# Antibody Fv against acetyl-CoA synthetase: a review of the interface, edit by edit

Target, acetyl-CoA synthetase (possibly one domain of it): MTAIKKAYPDAKIEGVSVQQMARPGVEVIIGMSKDAQFGPVIMFGLGGILVEILKDVSFRIVPLEKRDAREMIKEIKGYPVLEGYRGQEAVDIKNLEELILKVSAFVERHPEIDELDLNPVFAYSDGATAVDARVILGEE

Starting antibody Fv, heavy chain (HC) and light chain (LC): VH: QVQLVQSGAEVKKPGASVKVSCKASGYTFTDLAIHWVRQAPGQGLEYMGWIYPKNGASNYAQKFQGRVTMTRDTSISTVYMEVRRLRSDDTAVYYCATGRFFLSVWGQGTLVTVSS VL: DIVMTQSPSSLSASVGDRVTITCRASQNIGESLHWYQHEPGKAPKLLIYAARFVKGGVTSRFSGSGSGTDFTLTISTLQPEDFATYYCLQLYSLPYTFGGGTKVDIK

Backbone model:
Amino acid sequence: MTAIKKAYPDAKIEGVSVQQMARPGVEVIIGMSKDAQFGPVIMFGLGGILVEILKDVSFRIVPLEKRDAREMIKEIKGYPVLEGYRGQEAVDIKNLEELILKVSAFVERHPEIDELDLNPVFAYSDGATAVDARVILGEE
Amino acid sequence: QVQLVQSGAEVKKPGASVKVSCKASGYTFTDLAIHWVRQAPGQGLEYMGWIYPKNGASNYAQKFQGRVTMTRDTSISTVYMEVRRLRSDDTAVYYCATGRFFLSVWGQGTLVTVSS
Amino acid sequence: DIVMTQSPSSLSASVGDRVTITCRASQNIGESLHWYQHEPGKAPKLLIYAARFVKGGVTSRFSGSGSGTDFTLTISTLQPEDFATYYCLQLYSLPYTFGGGTKVDIK
């Protein structure tokens, strides 16, 4: 069975405990929901009020190409936060693109997944770490 | 499974207050904002405002400013929406709704009837 | 506030008909437009999100299109369970606003 099913419960416990306490980064959310017509759709936004209240979210149909990942990140209104707004170091955008592409490939290979929610994902100038993940499987 | 369960129907007189509860389950309560929407008889859906349980912040559409208060109790995963100085045109079904990316999960609705 | 103008306000249709409902925003809202089905006595149900994506579990008879200011909900082959009121909702800026609704009645 895939690493995502087995890893998420364990990684969630260890990731949340260690990484949240040690180093805050820019919080992002990467999600997937299935569309009845288009199949899996990837969703991206900044954490906190930007997604939860203001719904500043971008969407792309799986499978994503590199251009899709780049454009969906730049499309959100909150994009300046990722560029190092207010004295923060710029997030490694290319690393974030690669993470989104890995999620796209993963959900494409696992059609049994109905929903995926990576929140928070902490993005840094030198990488990104998913702290919590929720996966919902479809009916057999 | 994310679920919102609301308190039961209420009948109030003009000038009174009503406090509707919305209990969340199936997720970490502080992770999602909760939005309130109402529908008066024969009318469409009307957005009222939001509360963010993580910090208790709230915001109201201008029509409701000064009459509506939203609060939360994180110990029981519940938000409350109170409408003060009720008028007959506050008669409506009141819904709470939530969701990460859009308003996908709704409470069952609470009918508030304001009559003399 | 962003005004959402839905048309028609009501329509009558037969089972099997193709139904088209429109929603116009008073300003550019990108694709931040969502469609709900609402039956009396029930909570609103999300059908279409981000203008064109069909929510999981919703029948493929429903489709959405549009961006900017003009949006369309289409029911390709109307079924008995589709007689309801339909609302668009913009999530582009607060306060969020619904269209006035479109009641779809049996002919």

The structures and the binding effects described here are all computed predictions; none has been measured. Residues are numbered sequentially along each chain, not by an antibody numbering scheme. Antibody residues carry the prefix HC or LC, and all others belong to the target.

## The site

The antibody sits over a short target helix, I49 to L54, and the strands beside it. Two kinds of surface lie side by side. One is greasy: I29, M43, V51, V57, F59 and I61. The other is polar and largely acidic, with E52 and D117 close to N119. K55 follows the helix, and K77 lies at the edge.

In the starting design, HC R100 spans both surfaces. It packs against I29, V51, E52, D117 and N119, and forms salt bridges with E52 and D117. Next to it, HC F101 fills the greasy pocket, while HC F102 rests on M43. HC W50 and HC Y52 cover the helix. On the light chain, Y49, A50 and F53 gather around F59, V54 and G56 pair with the strand through their backbones, and Y96 uses its side chain to hydrogen-bond the backbone of I53 and L54. This starting design is the first template.

## HC R100H, HC L103I and LC L94W

Three edits come together. HC R100 is the double salt-bridge residue just described, and its backbone also hydrogen-bonds K55. HC L103 only grazes K55, and LC L94 packs on L54.

Predicted affinity falls sharply, and the template stands. The model no longer places the mutant at the site with confidence, so there are no new contacts to read. Histidine is shorter than arginine and usually carries little positive charge, which probably serves E52 and D117 less well, but the shares of the three edits cannot be separated.

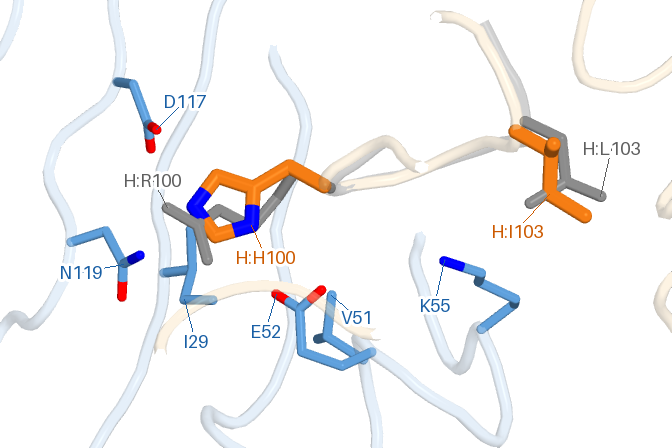
Close-up of HC R100H and HC L103I with target residues I29, V51, E52, K55, D117 and N119; the old side chains are gray, the new ones orange and the target's residues blue. Here and below, any dashes link polar atoms that lie close in one sampled model; only those that persist from model to model count as bonds in the text.

## HC L32V, HC R100K and LC F53D

This mutant keeps a positive charge at HC 100, but as lysine. HC L32 makes only slight contact with E52. LC F53 lies in a greasy patch, packing on D35, F38, V41, F59 and I61.

The result is a large drop in predicted affinity, so the template is unchanged. Again the modelled complex is too uncertain to give contacts. A likely contributor is LC D53, which would put a negative charge among greasy residues and near the acidic D35. Whether lysine at HC 100 is harmful by itself remains open.

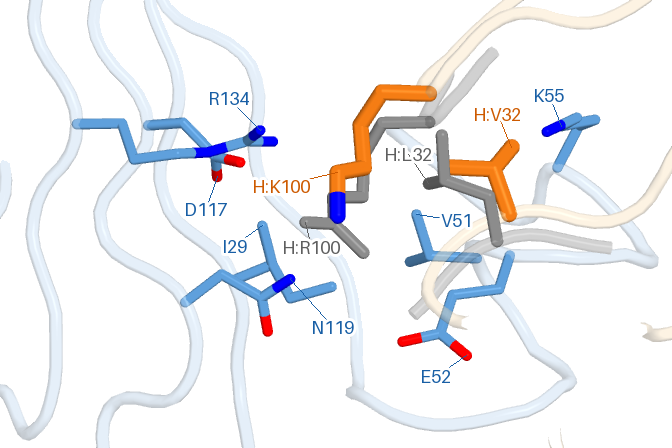
Close-up of HC R100K and HC L32V with target residues I29, V51, E52, K55, D117, N119 and R134.

## HC R100L

Here HC R100 is edited alone, to a greasy side chain of moderate size. The arginine being replaced holds the salt bridges to E52 and D117.

Predicted affinity falls, though less steeply than in the two mutants above, and the template stays. HC L100 still packs on I29 and V51, and its backbone still bonds K55. Contact with E52, D117 and N119 is gone, and a new hydrogen bond from HC Y52 to E52 does not make up for it. The probable reason is the lost charge: leucine suits the greasy half of this spot but cannot pair with the acids.

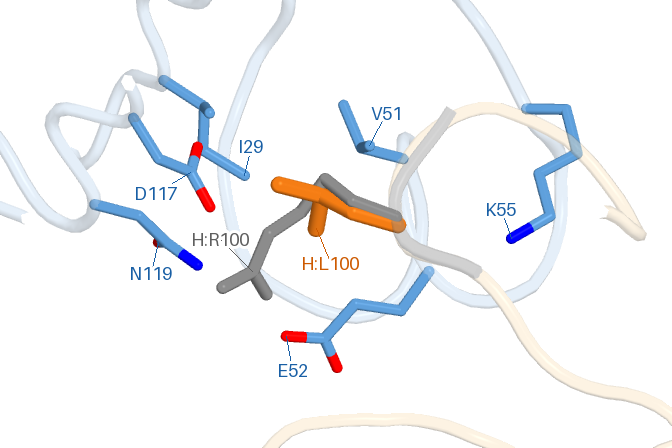
Close-up of HC R100L with target residues I29, V51, E52, K55, D117 and N119.

## HC L32R

HC L32 sits at the rim, just brushing E52. The edit puts a long, positively charged side chain there, near an acidic residue.

Predicted affinity holds level, and the template is kept. HC R32 touches E52 as lightly as leucine did and forms no salt bridge. Nearby, HC A33 now packs on I53 and the HC H35 side chain bonds the backbone of E52, without visible benefit. The flat result fits a position that has little hold on the target with either residue.

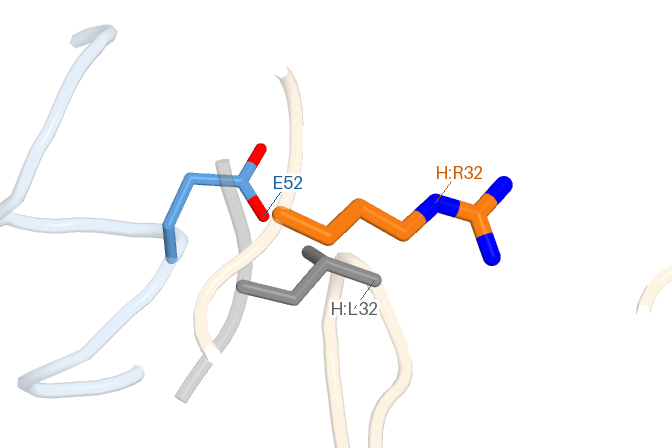
Close-up of HC L32R with target residue E52.

## HC F101V

HC F101 fills the greasy pocket, packing on I29, G31, M43, V51 and V57. Valine is also greasy, but much smaller and not aromatic.

This single edit brings a large fall in predicted affinity, and the template remains. The model loses its confident placement of the antibody. Valine probably leaves much of the pocket unfilled, so greasy character alone does not seem to be enough here.

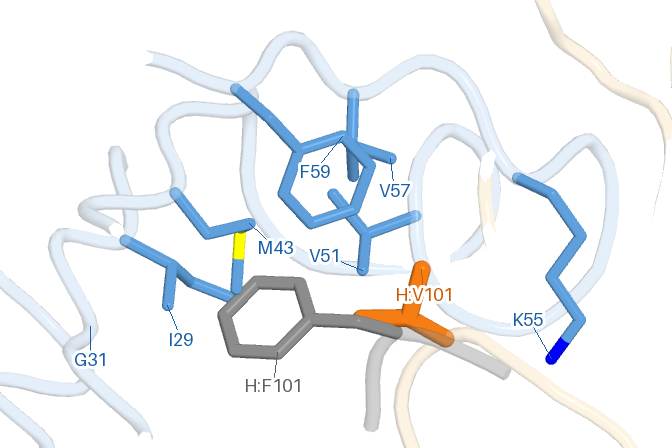
Close-up of HC F101V with target residues I29, G31, M43, V51, K55, V57 and F59.

## HC L103D

HC L103 makes only marginal contact with K55. Aspartate brings a negative charge close to that lysine, which on paper could attract it.

Predicted affinity drops by a wide margin, and the template does not change. No dependable placement survives, so any attraction to K55 cannot be seen. The starting contacts are too slight to explain so large a loss, and its cause stays open.

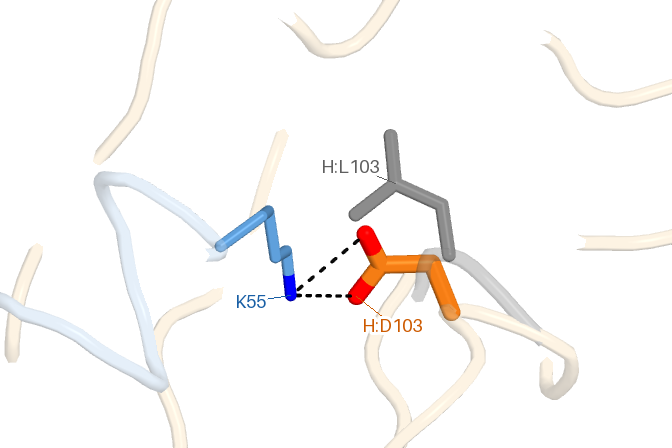
Close-up of HC L103D with target residue K55.

## HC A33V, HC G99R and LC Y96M

HC A33 is a small residue packed on E52. HC G99 gives a backbone hydrogen bond to K55. LC Y96 bonds the backbone of I53 and L54 through its side chain, which methionine cannot do in the same way.

The mutant fares far worse in predicted affinity, and the template is retained. The predicted complex is not reliable enough to show what replaces the old contacts. HC R99 would add both bulk and a positive charge near K55, a plausible source of trouble, but no single edit can be blamed.

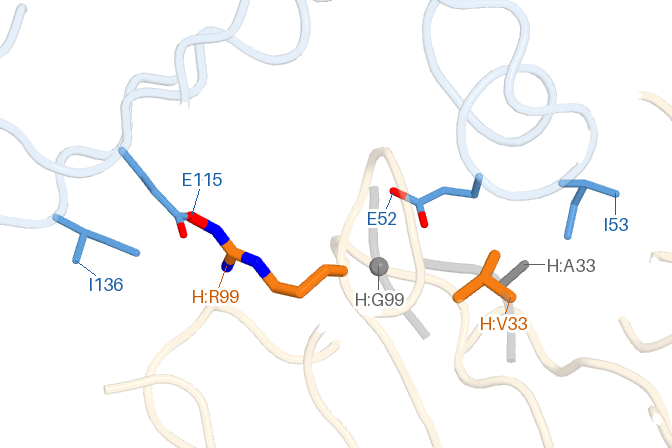
Close-up of HC G99R and HC A33V with target residues E52, I53, E115 and I136.

## HC A33N and LC Y96K

The same small HC A33 becomes a larger, polar asparagine, while LC Y96 becomes a flexible, charged lysine. The contacts at stake are the packing on E52 and the side-chain hydrogen bonds to the backbone of I53 and L54.

Predicted affinity again falls heavily, leaving the template in place. The antibody's position becomes uncertain in the model. Lysine at LC 96 would bring a positive charge near K55, which may work against it, though the pair of edits leaves the cause shared.

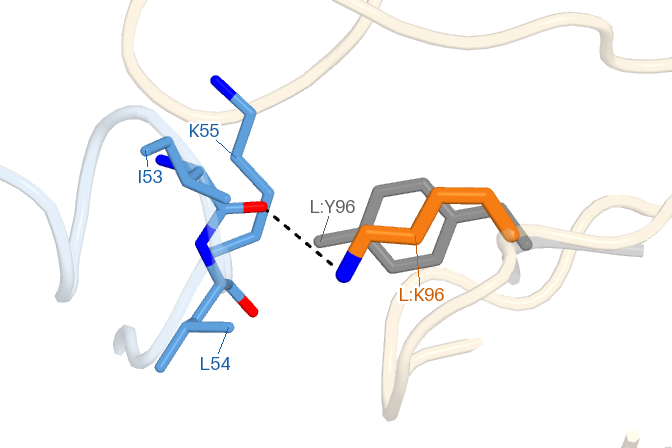
Close-up of LC Y96K with target residues I53, L54 and K55.

## HC H35F and HC F102Y

HC H35 lies near E52, I53 and K55 with only light contact. HC F102 packs on M43. One edit introduces an aromatic ring; the other keeps the ring and adds a hydroxyl.

Predicted affinity rises, and both edits are carried into a new template. HC F35 now packs firmly on I53 and K55, and HC Y102 reaches F59 as well as M43. Extra aromatic packing is the likely reason, with the credit still shared between the two.

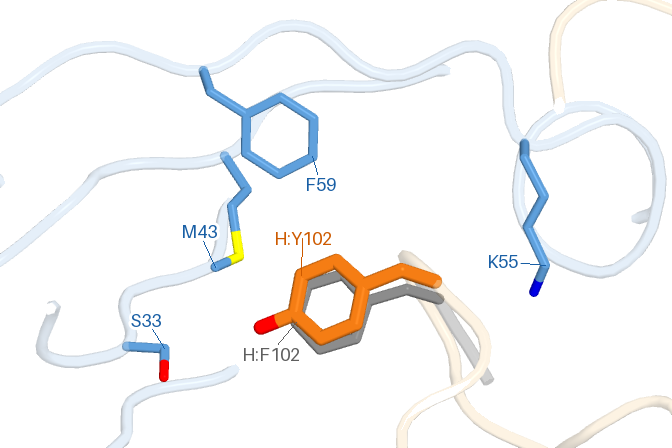
Close-up of HC F102Y with target residues S33, M43, K55 and F59.

## HC R100D, HC Y102A and LC Y49L

In the new template HC R100 keeps its salt bridges to E52 and D117. HC Y102 and LC Y49 both pack on M43 and F59. The edits reverse the charge at the first position and remove an aromatic ring at each of the other two.

Predicted affinity falls steeply, and the template holds. The mutant has no trustworthy placement at the site. Aspartate facing E52 and D117 should repel them, and this probably contributes, although the lost rings could matter too.

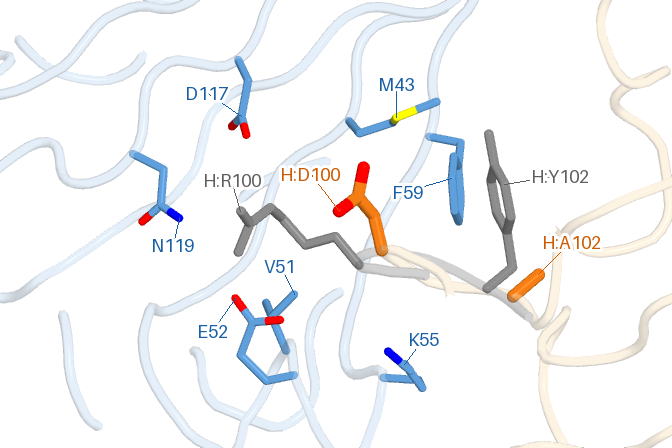
Close-up of HC R100D and HC Y102A, with the mutant laid onto the earlier design's pose, and target residues M43, V51, E52, K55, F59, D117 and N119.

## HC F35H and LC G30N

This mutant returns HC 35 to histidine, giving up the phenylalanine that packs on I53 and K55. LC G30 has no lasting contact with the target.

Predicted affinity falls, so HC F35 stays in the template. HC H35 goes back to light contact with E52, I53 and K55, and LC N30 touches nothing steadily. Since only HC 35 changes its contacts, the lost packing is the more likely cause. That supports HC F35 as a real part of the earlier gain, without quite isolating it.

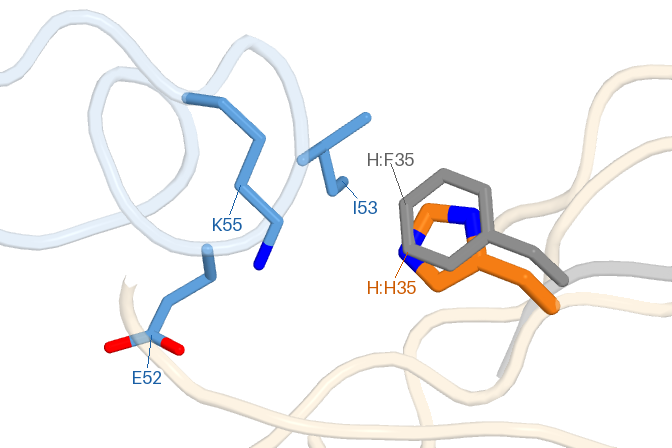
Close-up of HC F35H with target residues E52, I53 and K55.

## HC F101W

In the template HC F101 packs on I29, G31, M43, V51, V57 and F59. Tryptophan is aromatic too, but larger.

Predicted affinity rises with this one edit, and HC W101 joins the template. The new side chain gains F44 and gives up G31, while LC Y49 loses its packing on M43. The larger aromatic surface probably fills the greasy pocket better, in keeping with the poor result for the much smaller valine.

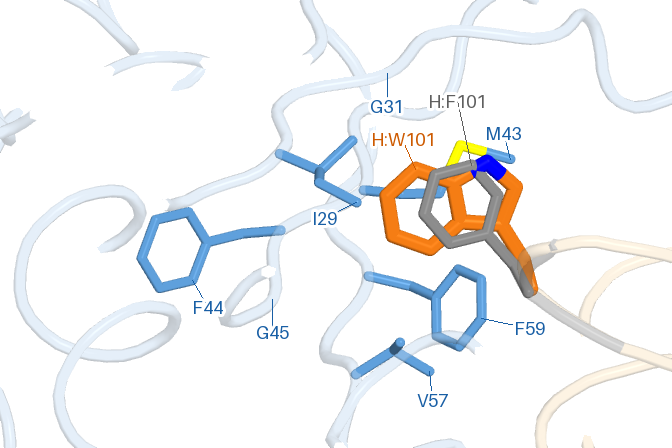
Close-up of HC F101W with target residues I29, G31, M43, F44, G45, V57 and F59.

## HC L32W and LC A50V

HC L32 still only brushes E52, and LC A50 is a small residue packed on F59. Both edits add bulk.

The predicted affinity of the mutant is far lower, and the template is kept. Yet the contacts hardly move: HC W32 still brushes E52 and LC V50 still packs on F59. HC R100 gains N119 and LC F53 gains D35, while HC Y102 loses M43. These small shifts do not account for the size of the fall.

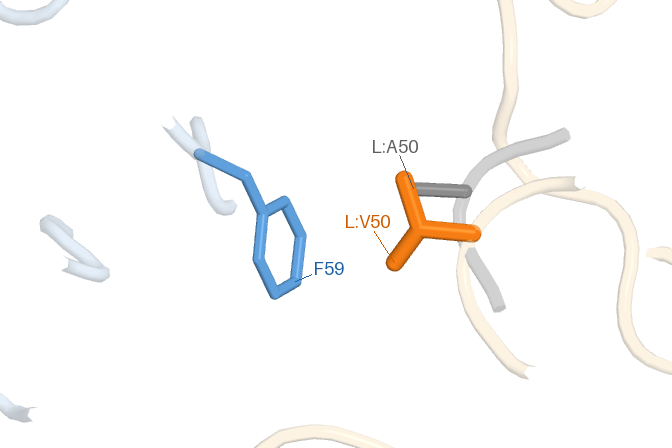
Close-up of LC A50V with target residue F59.

## HC D31R and LC Y92F

HC D31 makes slight contact with E52. LC Y92 packs on K77 and bonds it through its backbone. One edit reverses a charge; the other removes only a hydroxyl.

Predicted affinity is essentially unchanged, and the template stays as it is. HC R31 forms a salt bridge with D132, but this brings no visible net gain. LC F92 keeps both of its contacts with K77, as expected when the bond comes from the backbone and the ring remains.

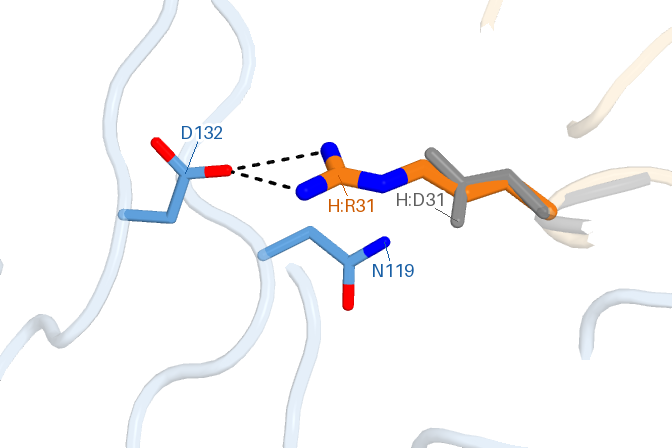
Close-up of HC D31R with target residues N119 and D132.

## HC L32R, HC F35H and HC W101F

Two of these edits undo template changes: HC F35, packed on I53 and K55, and HC W101, packed on I29, M43, F44, V51, V57 and F59. The third puts arginine at the rim position, HC 32.

Predicted affinity falls a long way, and the template keeps both aromatics. HC H35 is back to light contact, and HC F101 loses F44 and V51 while regaining G31. HC R32 now lies near R134, a like charge. New packing by HC R100 on N119 and LC Y96 on K55 does not offset this. Lost aromatic packing is a reasonable explanation, with some repulsion from R134 possible.

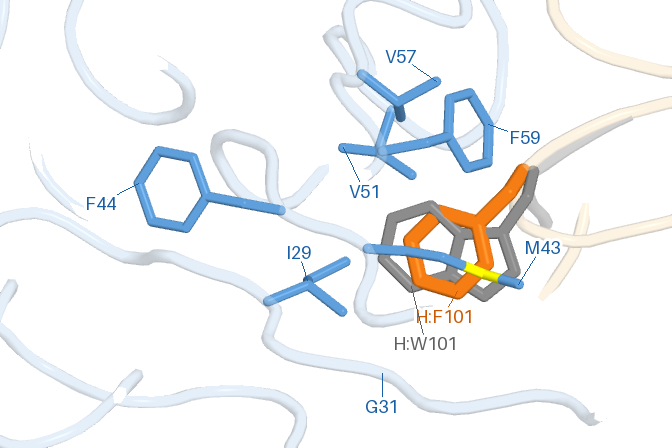
Close-up of HC W101F with target residues I29, G31, M43, F44, V51, V57 and F59.

## HC A33V

HC A33 now has only light contact with E52 and I53. Valine is a modest step up in size, tested here by itself.

Predicted affinity falls, and alanine is retained. HC V33 does pack on E52 and I53, but its neighbors pay for it: HC F35 loses I53, and HC Y52 loses I49 and E52. LC V54 gains Q37. The added bulk probably crowds the larger side chains that cover the helix.

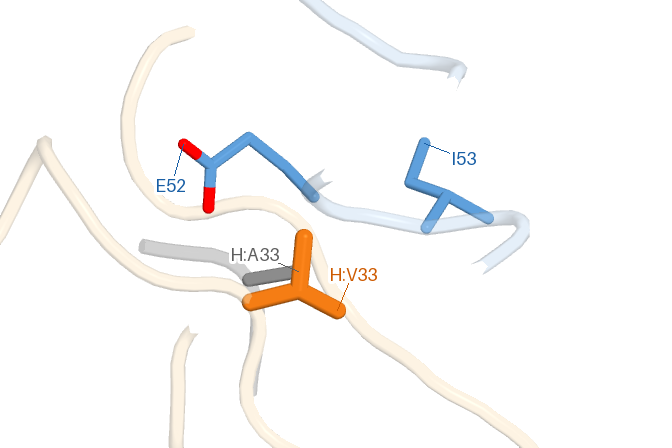
Close-up of HC A33V with target residues E52 and I53.

## HC A57D, HC S104D and LC F53L

HC A57 and HC S104 have no steady contact with the target. LC F53 packs on F38, V41, F59 and I61. The edits add two negative charges away from the contacts and swap a greasy ring for a smaller greasy side chain.

Predicted affinity rises, and all three edits enter the template. Neither aspartate touches the target steadily. LC L53 keeps F38, F59 and I61 but drops V41; LC V54 gains Q37, and HC Y102 loses M43. Leucine evidently still suits the greasy patch, but the contacts do not explain the gain or show which edit earns it.

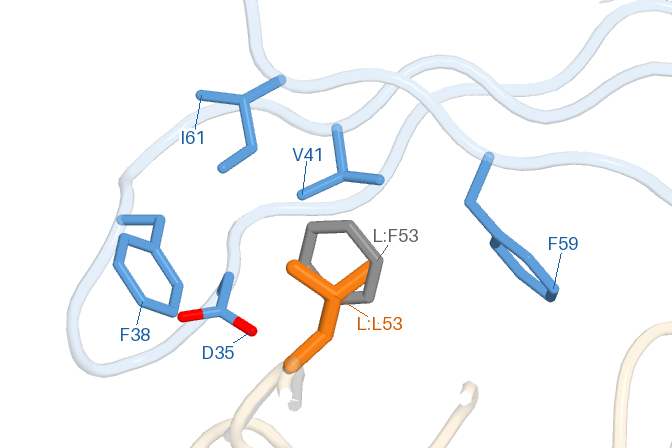
Close-up of LC F53L with target residues D35, F38, V41, F59 and I61.

## The final design

The last template is the best design overall. It carries HC H35F, A57D, F101W, F102Y and S104D, with LC F53L, and its predicted affinity is far above that of the starting antibody.

Final antibody Fv, HC and LC: VH: QVQLVQSGAEVKKPGASVKVSCKASGYTFTDLAIFWVRQAPGQGLEYMGWIYPKNGDSNYAQKFQGRVTMTRDTSISTVYMEVRRLRSDDTAVYYCATGRWYLDVWGQGTLVTVSS VL: DIVMTQSPSSLSASVGDRVTITCRASQNIGESLHWYQHEPGKAPKLLIYAARLVKGGVTSRFSGSGSGTDFTLTISTLQPEDFATYYCLQLYSLPYTFGGGTKVDIK

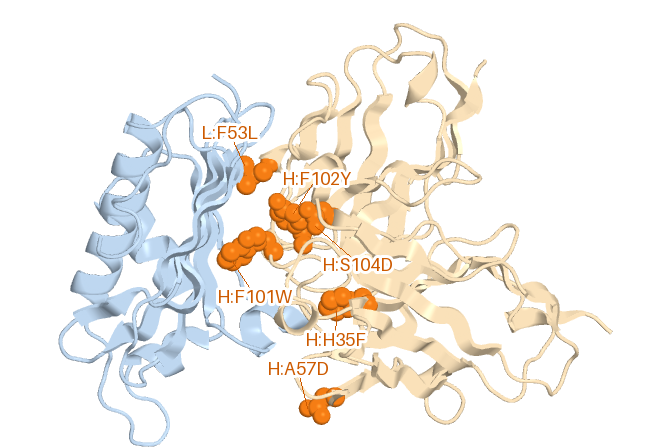
The whole final complex, with the target pale blue, the antibody pale orange and the side chains that differ from the start shown as orange spheres.

## What this target wants from a binder

The predictions favor a large aromatic at HC 101, set into the pocket formed by I29, M43, F44, V51, V57 and F59. This is the clearest lesson: tryptophan improves on phenylalanine, and valine is much worse. Beside it, HC 100 should stay arginine, which can pair with E52 and D117 while packing on I29 and V51. Leucine alone lowers predicted affinity; histidine, lysine and aspartate appear only in poor combinations, so their separate costs are unknown.

Over the helix, the predictions favor phenylalanine at HC 35 and a small alanine at HC 33, leaving room for HC F35 and HC Y52. Tyrosine at HC 102 belongs to a favorable pair, but its own share is unproven. On the light chain, keeping Y96 is prudent for its bonds to the helix backbone, and a greasy residue at LC 53 suits F38, F59 and I61. Both points rest on combined edits.

What to avoid is a shrunken side chain in the HC 101 pocket, loss of positive charge at HC 100 and extra bulk at HC 33. Aspartate at HC 103 is also strongly disfavored, for reasons the contacts do not show. Rim positions offer less: arginine at HC 32 changes nothing when tried alone, and a new salt bridge from HC 31 brings no visible net benefit. On these predictions, filling the greasy pocket and holding the acids beside it matter more than adding charge at the edge.